Side-chain swaps in a minibinder against a HicB family protein

The target was a HicB family toxin-antitoxin system protein from Actinomycetes, possibly a single domain of it.

Target sequence: MKTYQVTVTREGNWWMVHIPEIDGLTQARRLGEAPLMAREYIAASVGADLEDVEVDLRIDAVGEVTGIAGRLKAIEEQRARAKELVDRAAAEASSLAKELAEEIPLRDVGAVLGVSYQRVHQLVHS

Starting binder sequence: EKVSDEEWREFEEIMKALEKKFPNFRAYLKNVRKLFRKIRKRISARFFRKVIRRFRKLLESEDYSEDALRAEMAAIVREARRAR

Structure prediction before any mutation:
Amino acid sequence: MKTYQVTVTREGNWWMVHIPEIDGLTQARRLGEAPLMAREYIAASVGADLEDVEVDLRIDAVGEVTGIAGRLKAIEEQRARAKELVDRAAAEASSLAKELAEEIPLRDVGAVLGVSYQRVHQLVHS
Amino acid sequence: EKVSDEEWREFEEIMKALEKKFPNFRAYLKNVRKLFRKIRKRISARFFRKVIRRFRKLLESEDYSEDALRAEMAAIVREARRAR
Repeated sequence: MKTYQVTVTREGNWWMVHIPEIDGLTQARRLGEAPLMAREYIAASVGADLEDVEVDLRIDAVGEVTGIAGRLKAIEEQRARAKELVDRAAAEASSLAKELAEEIPLRDVGAVLGVSYQRVHQLVHS
Repeated sequence: EKVSDEEWREFEEIMKALEKKFPNFRAYLKNVRKLFRKIRKRISARFFRKVIRRFRKLLESEDYSEDALRAEMAAIVREARRAR
């Protein structure tokens, strides 16, 4: 089992599929087909079985849109940061809900927190 | 049965003519030639004569679109995997 680095570019109505390690170039009509097309090309070129060929496909440019891999990484990092903030807020809400539940009924905890009874139940049991 | 030098020369002539007929696909066609040069000793002469016929059909046809040309070339490469 070997993994090949593969990059794709857009050319007309087709995706050009580049395989630098073997100086290969093939094509796909639809982007979703590019991994299979690359694996088929590699298997033919090196004489391997298709099932022994894997690809790691990257898209860095589509027409005038460049730096796509880096931009996607930055987007993913922002989503991870947002998730961290959401998780911290949920932990603080859970802590507050648990403290209130020691003093008042759960239905009243919801009124204090401005959330549904179902949400209070989730927060107290997290 | 191995690919003869005569069959190889015929293939190269057809591929060079295709590069002239379809200049926008020149890089791709050169890569196909390179692939077949690399696998020449691993494929049968019978399969290679089929490849020659298919590329000659593309060269002689006046009604192939760019999409049809790319589709045919992709199919030939896929079949080369199976001709081991």

Every structure and binding outcome below was predicted by computation, not measured.

Mutant 1. Lys38Tyr + Ala74Gly was made on the starting binder, the first reference. Lys38, in the binder's second helix, had hydrogen-bonded to target Ser45, while Ala74, in its fourth helix, grazed target Gln27. When the pair was modeled, the complex was destabilized, and no reliable binding arrangement emerged. Tyrosine may have been too bulky to replace the flexible lysine, or glycine may have loosened the helix.

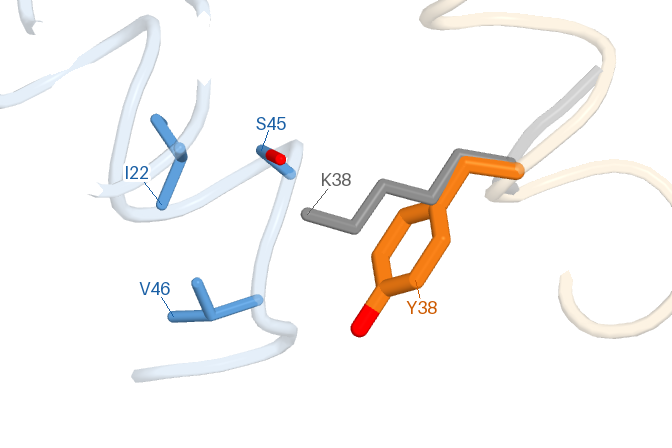
Lys38Tyr is overlaid on the reference pose near target Ile22, Ser45 and Val46, with the old side chain gray, the new one orange and target residues blue. Each close-up shows one of several predicted models, with close polar atoms joined by dashes; only those that persist from model to model count as bonds in the text.

Mutant 2. Tyr28His + Lys34Asn + Leu35Tyr altered the second helix. Tyr28 had rested on the target strand at Leu25, Thr26 and Gln27, Lys34 had formed a salt bridge with target Asp23, and Leu35 had packed against target Tyr41 and Ser45. The model suggested that these swaps hindered recognition, and it could not place the binder with confidence. The lost charge pair or crowding at position 35 could have been responsible.

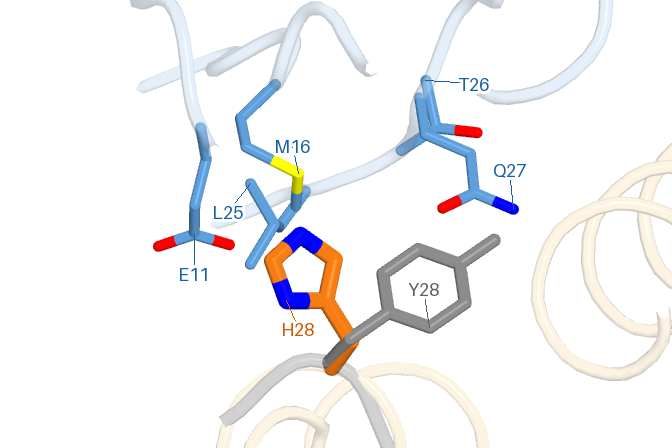
Tyr28His is overlaid on the reference pose near target Leu25, Thr26 and Gln27.

Mutant 3. In Asn31His + Arg70Ala, the old Asn31 had lain against target Gly24 and Leu25, hydrogen-bonding to Tyr41 and the backbone of Asp23 and Leu25. Arg70 had paired with target Glu11, packed on Trp14 and hydrogen-bonded to Gln27. The predicted effect on binding was strongly favorable, and this mutant became the reference. His31 stayed against Gly24 and Leu25, its backbone bonding to Tyr41, while Ala70 kept only Trp14. Binder Tyr28 gained a hydrogen bond to target Thr26, and binder Ala74 reached target Met37. Removing the long arginine may have let the helices seat better, although neither swap was tried alone.

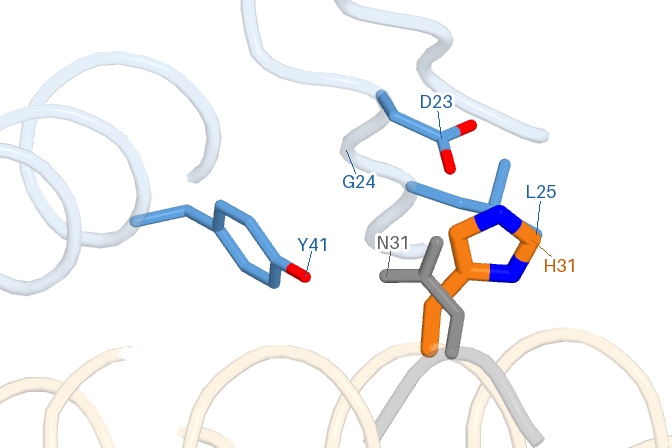
Asn31His is shown with target Asp23, Gly24, Leu25 and Tyr41.

Mutant 4. Arg78Ala + Arg84Lys replaced a salt bridge to target Glu40 and, at the binder's tip, a hydrogen bond to the backbone of target Gly47. With these swaps, the binder was expected to bind about equally well, so the reference stood. Ala78 hardly reached Glu40, but binder Arg81 took over that salt bridge, and Lys84 paired with target Asp49. The neighboring arginine probably made Arg78 dispensable.

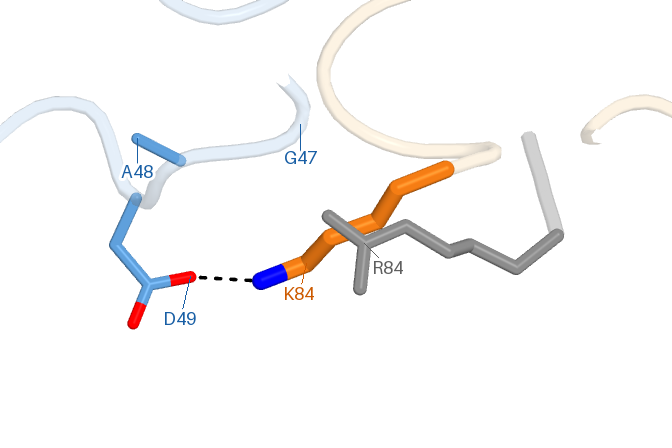
Arg84Lys is shown with target Gly47, Ala48 and Asp49.

Mutant 5. Tyr28His + Arg81Leu changed the tyrosine lying on target Thr26 and Gln27 and the arginine lying along target Ala43, Ala44 and Leu50. Per the model, binding fell far below the reference, and the binder shifted position. His28 hydrogen-bonded to target Gln27 and the Leu25 backbone, and Leu81 settled on target Tyr41, Ala44 and Ser45. Binder Phe25 lost target Gln27, while binder His31 and Leu35 lost contacts with Tyr41. The new interactions apparently did not compensate for the displacement.

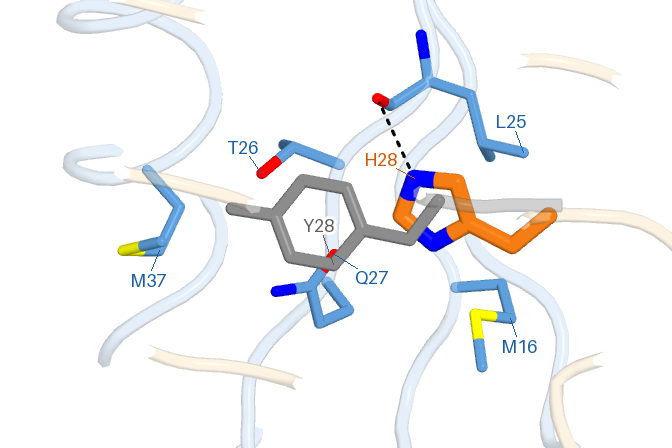
Tyr28His is shown with target Leu25, Thr26, Gln27 and Met37.

Mutant 6. Phe25Tyr + Val32Lys + Leu35His replaced nonpolar residues. Phe25, in a binder loop, had packed against target Trp14 and Gln27, Val32 had brushed target Tyr41, and Leu35 had covered Tyr41 and Ser45. Upon these swaps, the complex was predicted to form far less readily, with no dependable pose. Polar groups are costly to bury without partners, which may explain the loss.

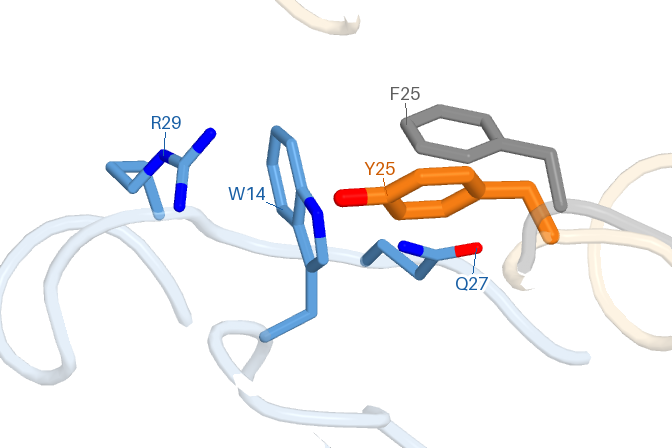
Phe25Tyr is overlaid on the reference pose near target Trp14, Gln27 and Arg29.

Mutant 7. Tyr28Thr + Met73Gln exchanged the ring on target Thr26 and Gln27 and a methionine with no lasting target contact. When this was modeled, the complex was stabilized, and the mutant became the reference. Thr28 packed along target Leu25, Thr26 and Gln27, whereas Gln73 only skimmed Gln27. Binder Leu35 gained target Ala44 and binder Asp67 gained packing on target Trp14, though binder Ala74 lost Met37. Compact threonine may have fitted the strand more closely, but Gln73 could also have contributed.

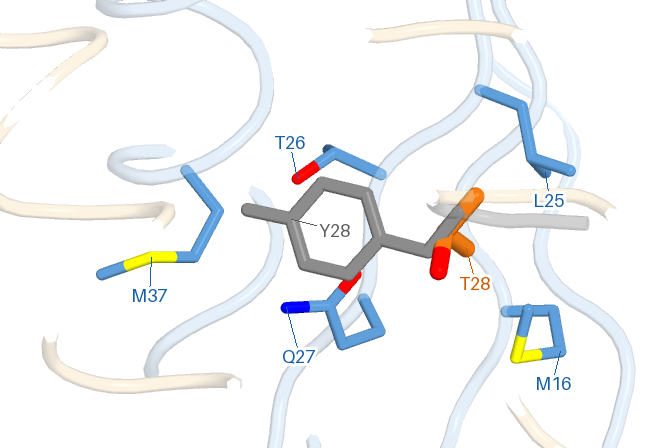
Tyr28Thr is shown with target Leu25, Thr26, Gln27 and Met37.

Mutant 8. His31Leu + Arg42Thr removed the histidine beside target Gly24, Leu25 and Tyr41, and the arginine that hydrogen-bonded to the backbone of target Ala44 and Ser45. The model suggested that this severely hindered recognition, and it settled on no trustworthy arrangement. Leucine's side chain offers nothing to exposed backbone groups, and threonine was probably too short to reach the end of the target helix as arginine had.

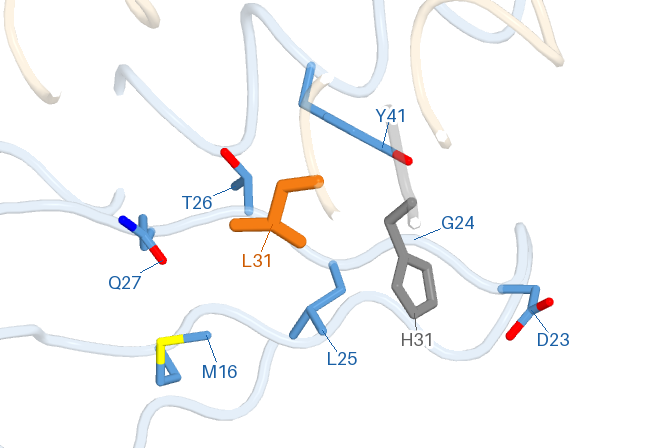
His31Leu is shown with target Asp23, Gly24, Leu25 and Tyr41.

Mutant 9. Ile39Thr + Arg78Tyr + Arg81Lys acted along the target helix, where binder Ile39 had touched Ser45, Arg78 had paired with Glu40, and Arg81 had lain on Ala43, Ala44 and Leu50. The computed effect on binding was strongly detrimental, and the binder's placement was uncertain. Mutant 4 had tolerated losing Arg78, so tyrosine's bulk, the simultaneous change to Arg81 or the polar Thr39 were likelier causes than the lost salt bridge alone.

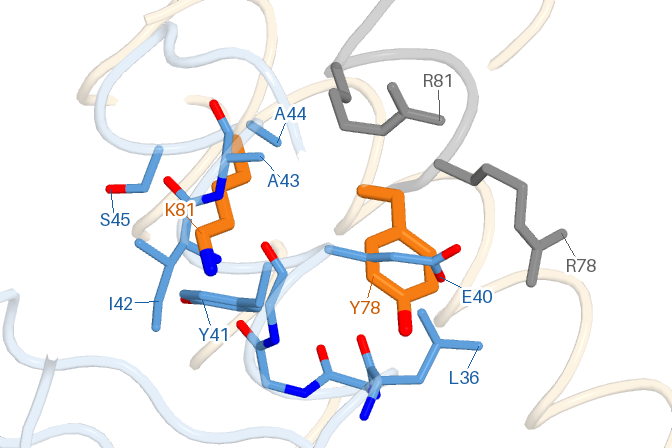
Arg81Lys + Arg78Tyr is overlaid on the reference pose near target Glu40, Ala43 and Ala44.

Mutant 10. In Asn24Ile + His31Ser + Val77Ile, the loop residue Asn24 had made no stable contact, His31 had sat by target Gly24, Leu25 and Tyr41, and Val77 had packed on Tyr41. With these swaps, the binder was expected to bind better, and it became the reference. Ile24 reached target Glu11 and Met16, and Ile77 kept Tyr41. Ser31 hydrogen-bonded to Tyr41 and the Leu25 backbone. Binder Thr28 gained a hydrogen bond to target Gln27, while binder Ile39 eased off Ser45. The added loop packing and the small hydroxyl between target strand and helix both plausibly helped.

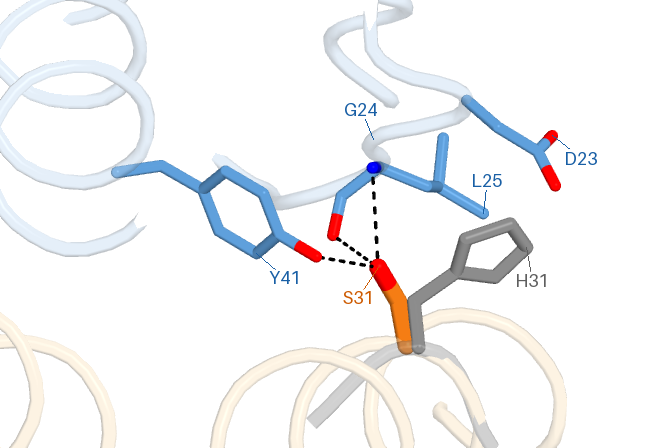
His31Ser is shown with target Asp23, Gly24, Leu25 and Tyr41.

Mutant 11. Asp67Val + Ala70Tyr + Arg78Asn changed the fourth helix. Asp67 and Ala70 had both touched target Trp14, Asp67 had paired with target Arg29, and Arg78 with target Glu40. Per the model, binding dropped steeply, leaving no credible pose. Valine could not answer Arg29's charge, and tyrosine restored bulk where alanine may have allowed a close approach.

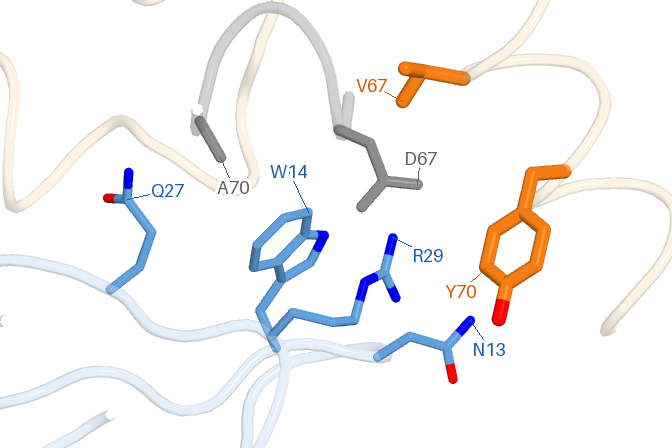
Ala70Tyr + Asp67Val is overlaid on the reference pose near target Trp14, Gln27 and Arg29.

Mutant 12. Before Ile24Phe + Ile39Val + Ala80Pro, Ile24 had packed on target Glu11 and Met16, while Ile39 and Ala80 lay lightly near target Ala44. Upon these swaps, the complex was predicted to form less readily. Phe24 added target Trp14, Val39 packed on target Ser45, and Pro80 held no contact. Binder Thr28 lost its hydrogen bond to Gln27. Proline, which cannot donate a backbone hydrogen bond, may have distorted the fourth helix, so phenylalanine was not necessarily at fault.

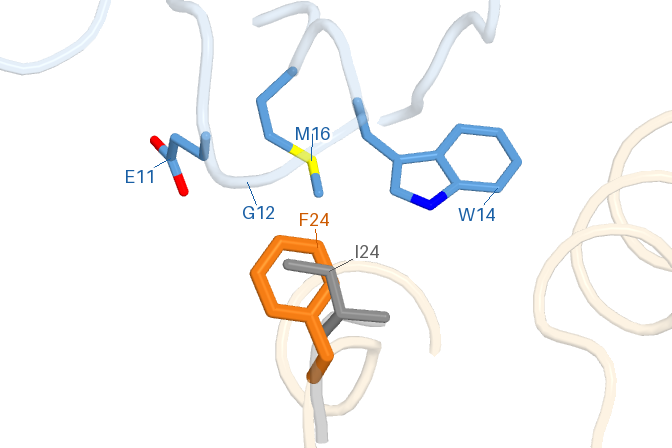
Ile24Phe is shown with target Glu11, Trp14 and Met16.

Mutant 13. Phe25Ile + Asp67Leu changed residues flanking target Trp14. Phe25 had also touched target Gln27, and Asp67 had paired with target Arg29. When the pair was modeled, the complex was greatly destabilized and had no well-defined geometry. As in mutant 11, a nonpolar residue replaced Arg29's partner, and isoleucine may also have covered Trp14 less well than a flat ring.

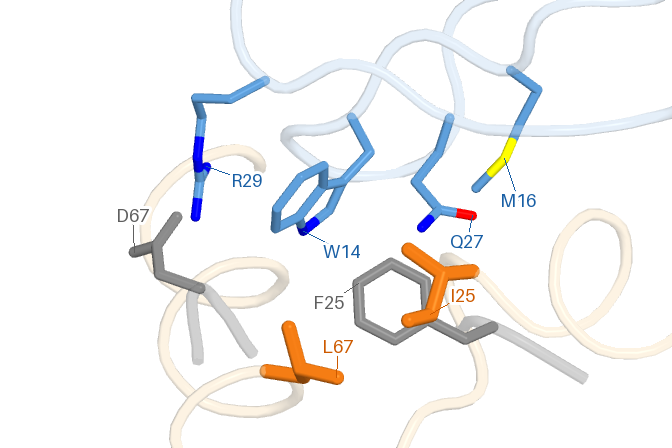
Asp67Leu + Phe25Ile is overlaid on the reference pose near target Trp14, Gln27 and Arg29.

Mutant 14. Lys34Asp + Leu35Glu replaced the partner of target Asp23 and the leucine covering target Tyr41, Ala44 and Ser45. The model suggested that this badly hindered recognition, and the binder moved. Asp34 had no steady partner, and Glu35 kept only Ser45, now with a hydrogen bond. Binder Ile24, Lys38 and Arg42 lost contacts with target Met16, Ser45 and Ala44, respectively. Repulsion from Asp23 and a charge on a nonpolar patch were likely causes.

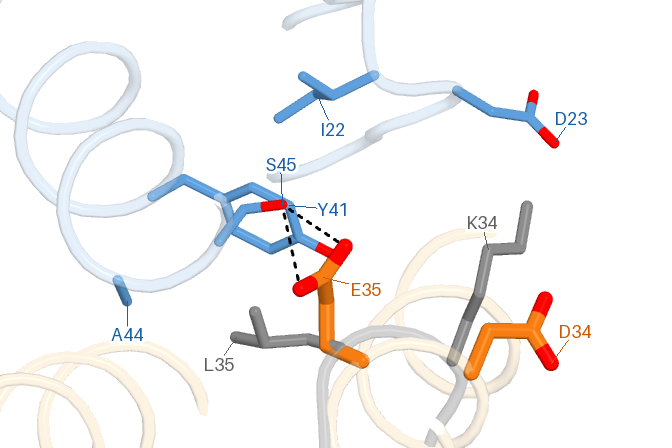
Leu35Glu + Lys34Asp is shown with target Asp23, Tyr41, Ala44 and Ser45.

Mutant 15. Ser31Asn + Gln73Ala removed the serine bonded to target Leu25 and Tyr41 and the glutamine that by then hydrogen-bonded to target Gln27. The predicted effect on binding was strongly detrimental. Asn31 recovered its original contacts, but Ala73 scarcely met Gln27. Binder Thr28 also lost Gln27, and binder Phe25 replaced Ile24 on target Met16. Since Asn31 remained well bonded, the loosened hold on Gln27 may have mattered, whichever swap caused it.

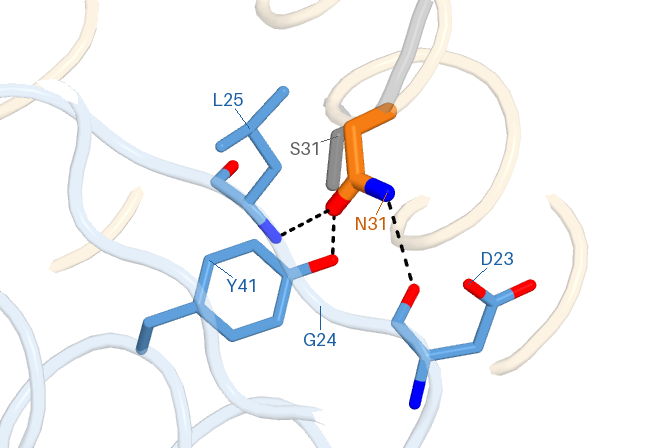
Ser31Asn is shown with target Asp23, Gly24, Leu25 and Tyr41.

Mutant 16. Glu66Asp + Asp67Glu exchanged acids packed on target Trp14, where Glu66 had also made a hydrogen bond and Asp67 had paired with target Arg29. With these swaps, the binder was expected to bind about equally well, and the reference stayed. Asp66 lost the hydrogen bond, Glu67 kept the salt bridge, and binder Ile24 moved from target Glu11 and Met16 to Trp14. Charge at position 67 seemed to matter more than length.

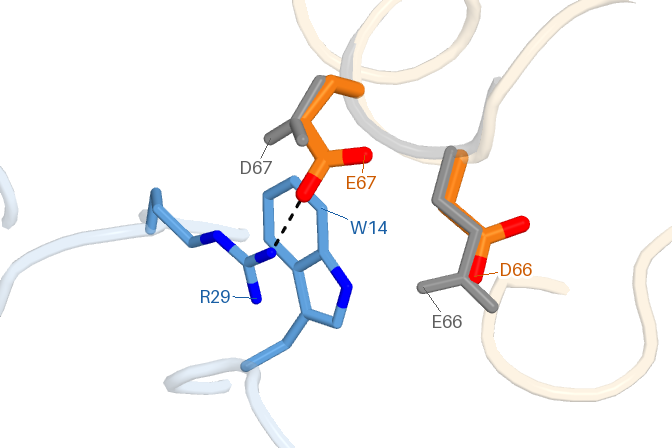
Asp67Glu + Glu66Asp is shown with target Trp14 and Arg29.

The best design was mutant 10, carrying Asn24Ile + Tyr28Thr + Asn31Ser + Arg70Ala + Met73Gln + Val77Ile. It had a confidently modeled interface and was predicted to bind far better than the starting binder.

Final binder sequence: EKVSDEEWREFEEIMKALEKKFPIFRATLKSVRKLFRKIRKRISARFFRKVIRRFRKLLESEDYSEDALAAEQAAIIREARRAR

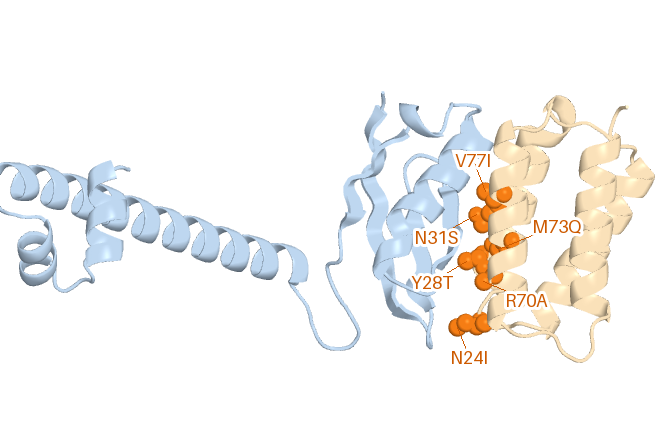
The whole final complex is shown with the target pale blue, the binder pale orange and the side chains that differ from the start as orange spheres.

Because swaps always came in groups, the preferences at single positions remained inferences. Along the target strands, the predictions favored nonpolar binder residues at 24 and 25 against Met16 and Trp14, a small residue at 70, and threonine at 28 with glutamine at 73 to hold Gln27. A small polar side chain at 31 linked target Leu25 and Tyr41. On the target helix, they favored aliphatic residues at 35 and 77 against Tyr41, and long basic ones at 38, 42 and 81 around Ala44 and Ser45. Charges were best matched, with lysine at 34 facing target Asp23 and either acid at 67 facing target Arg29, while positions 66, 78 and 84 tolerated some change.

The predictions disfavored designs with polar or charged replacements for Leu35, a nonpolar residue at 67, an acid at 34, bulk at 70, substitutes for Phe25 or Arg81, or glycine or proline in the fourth helix.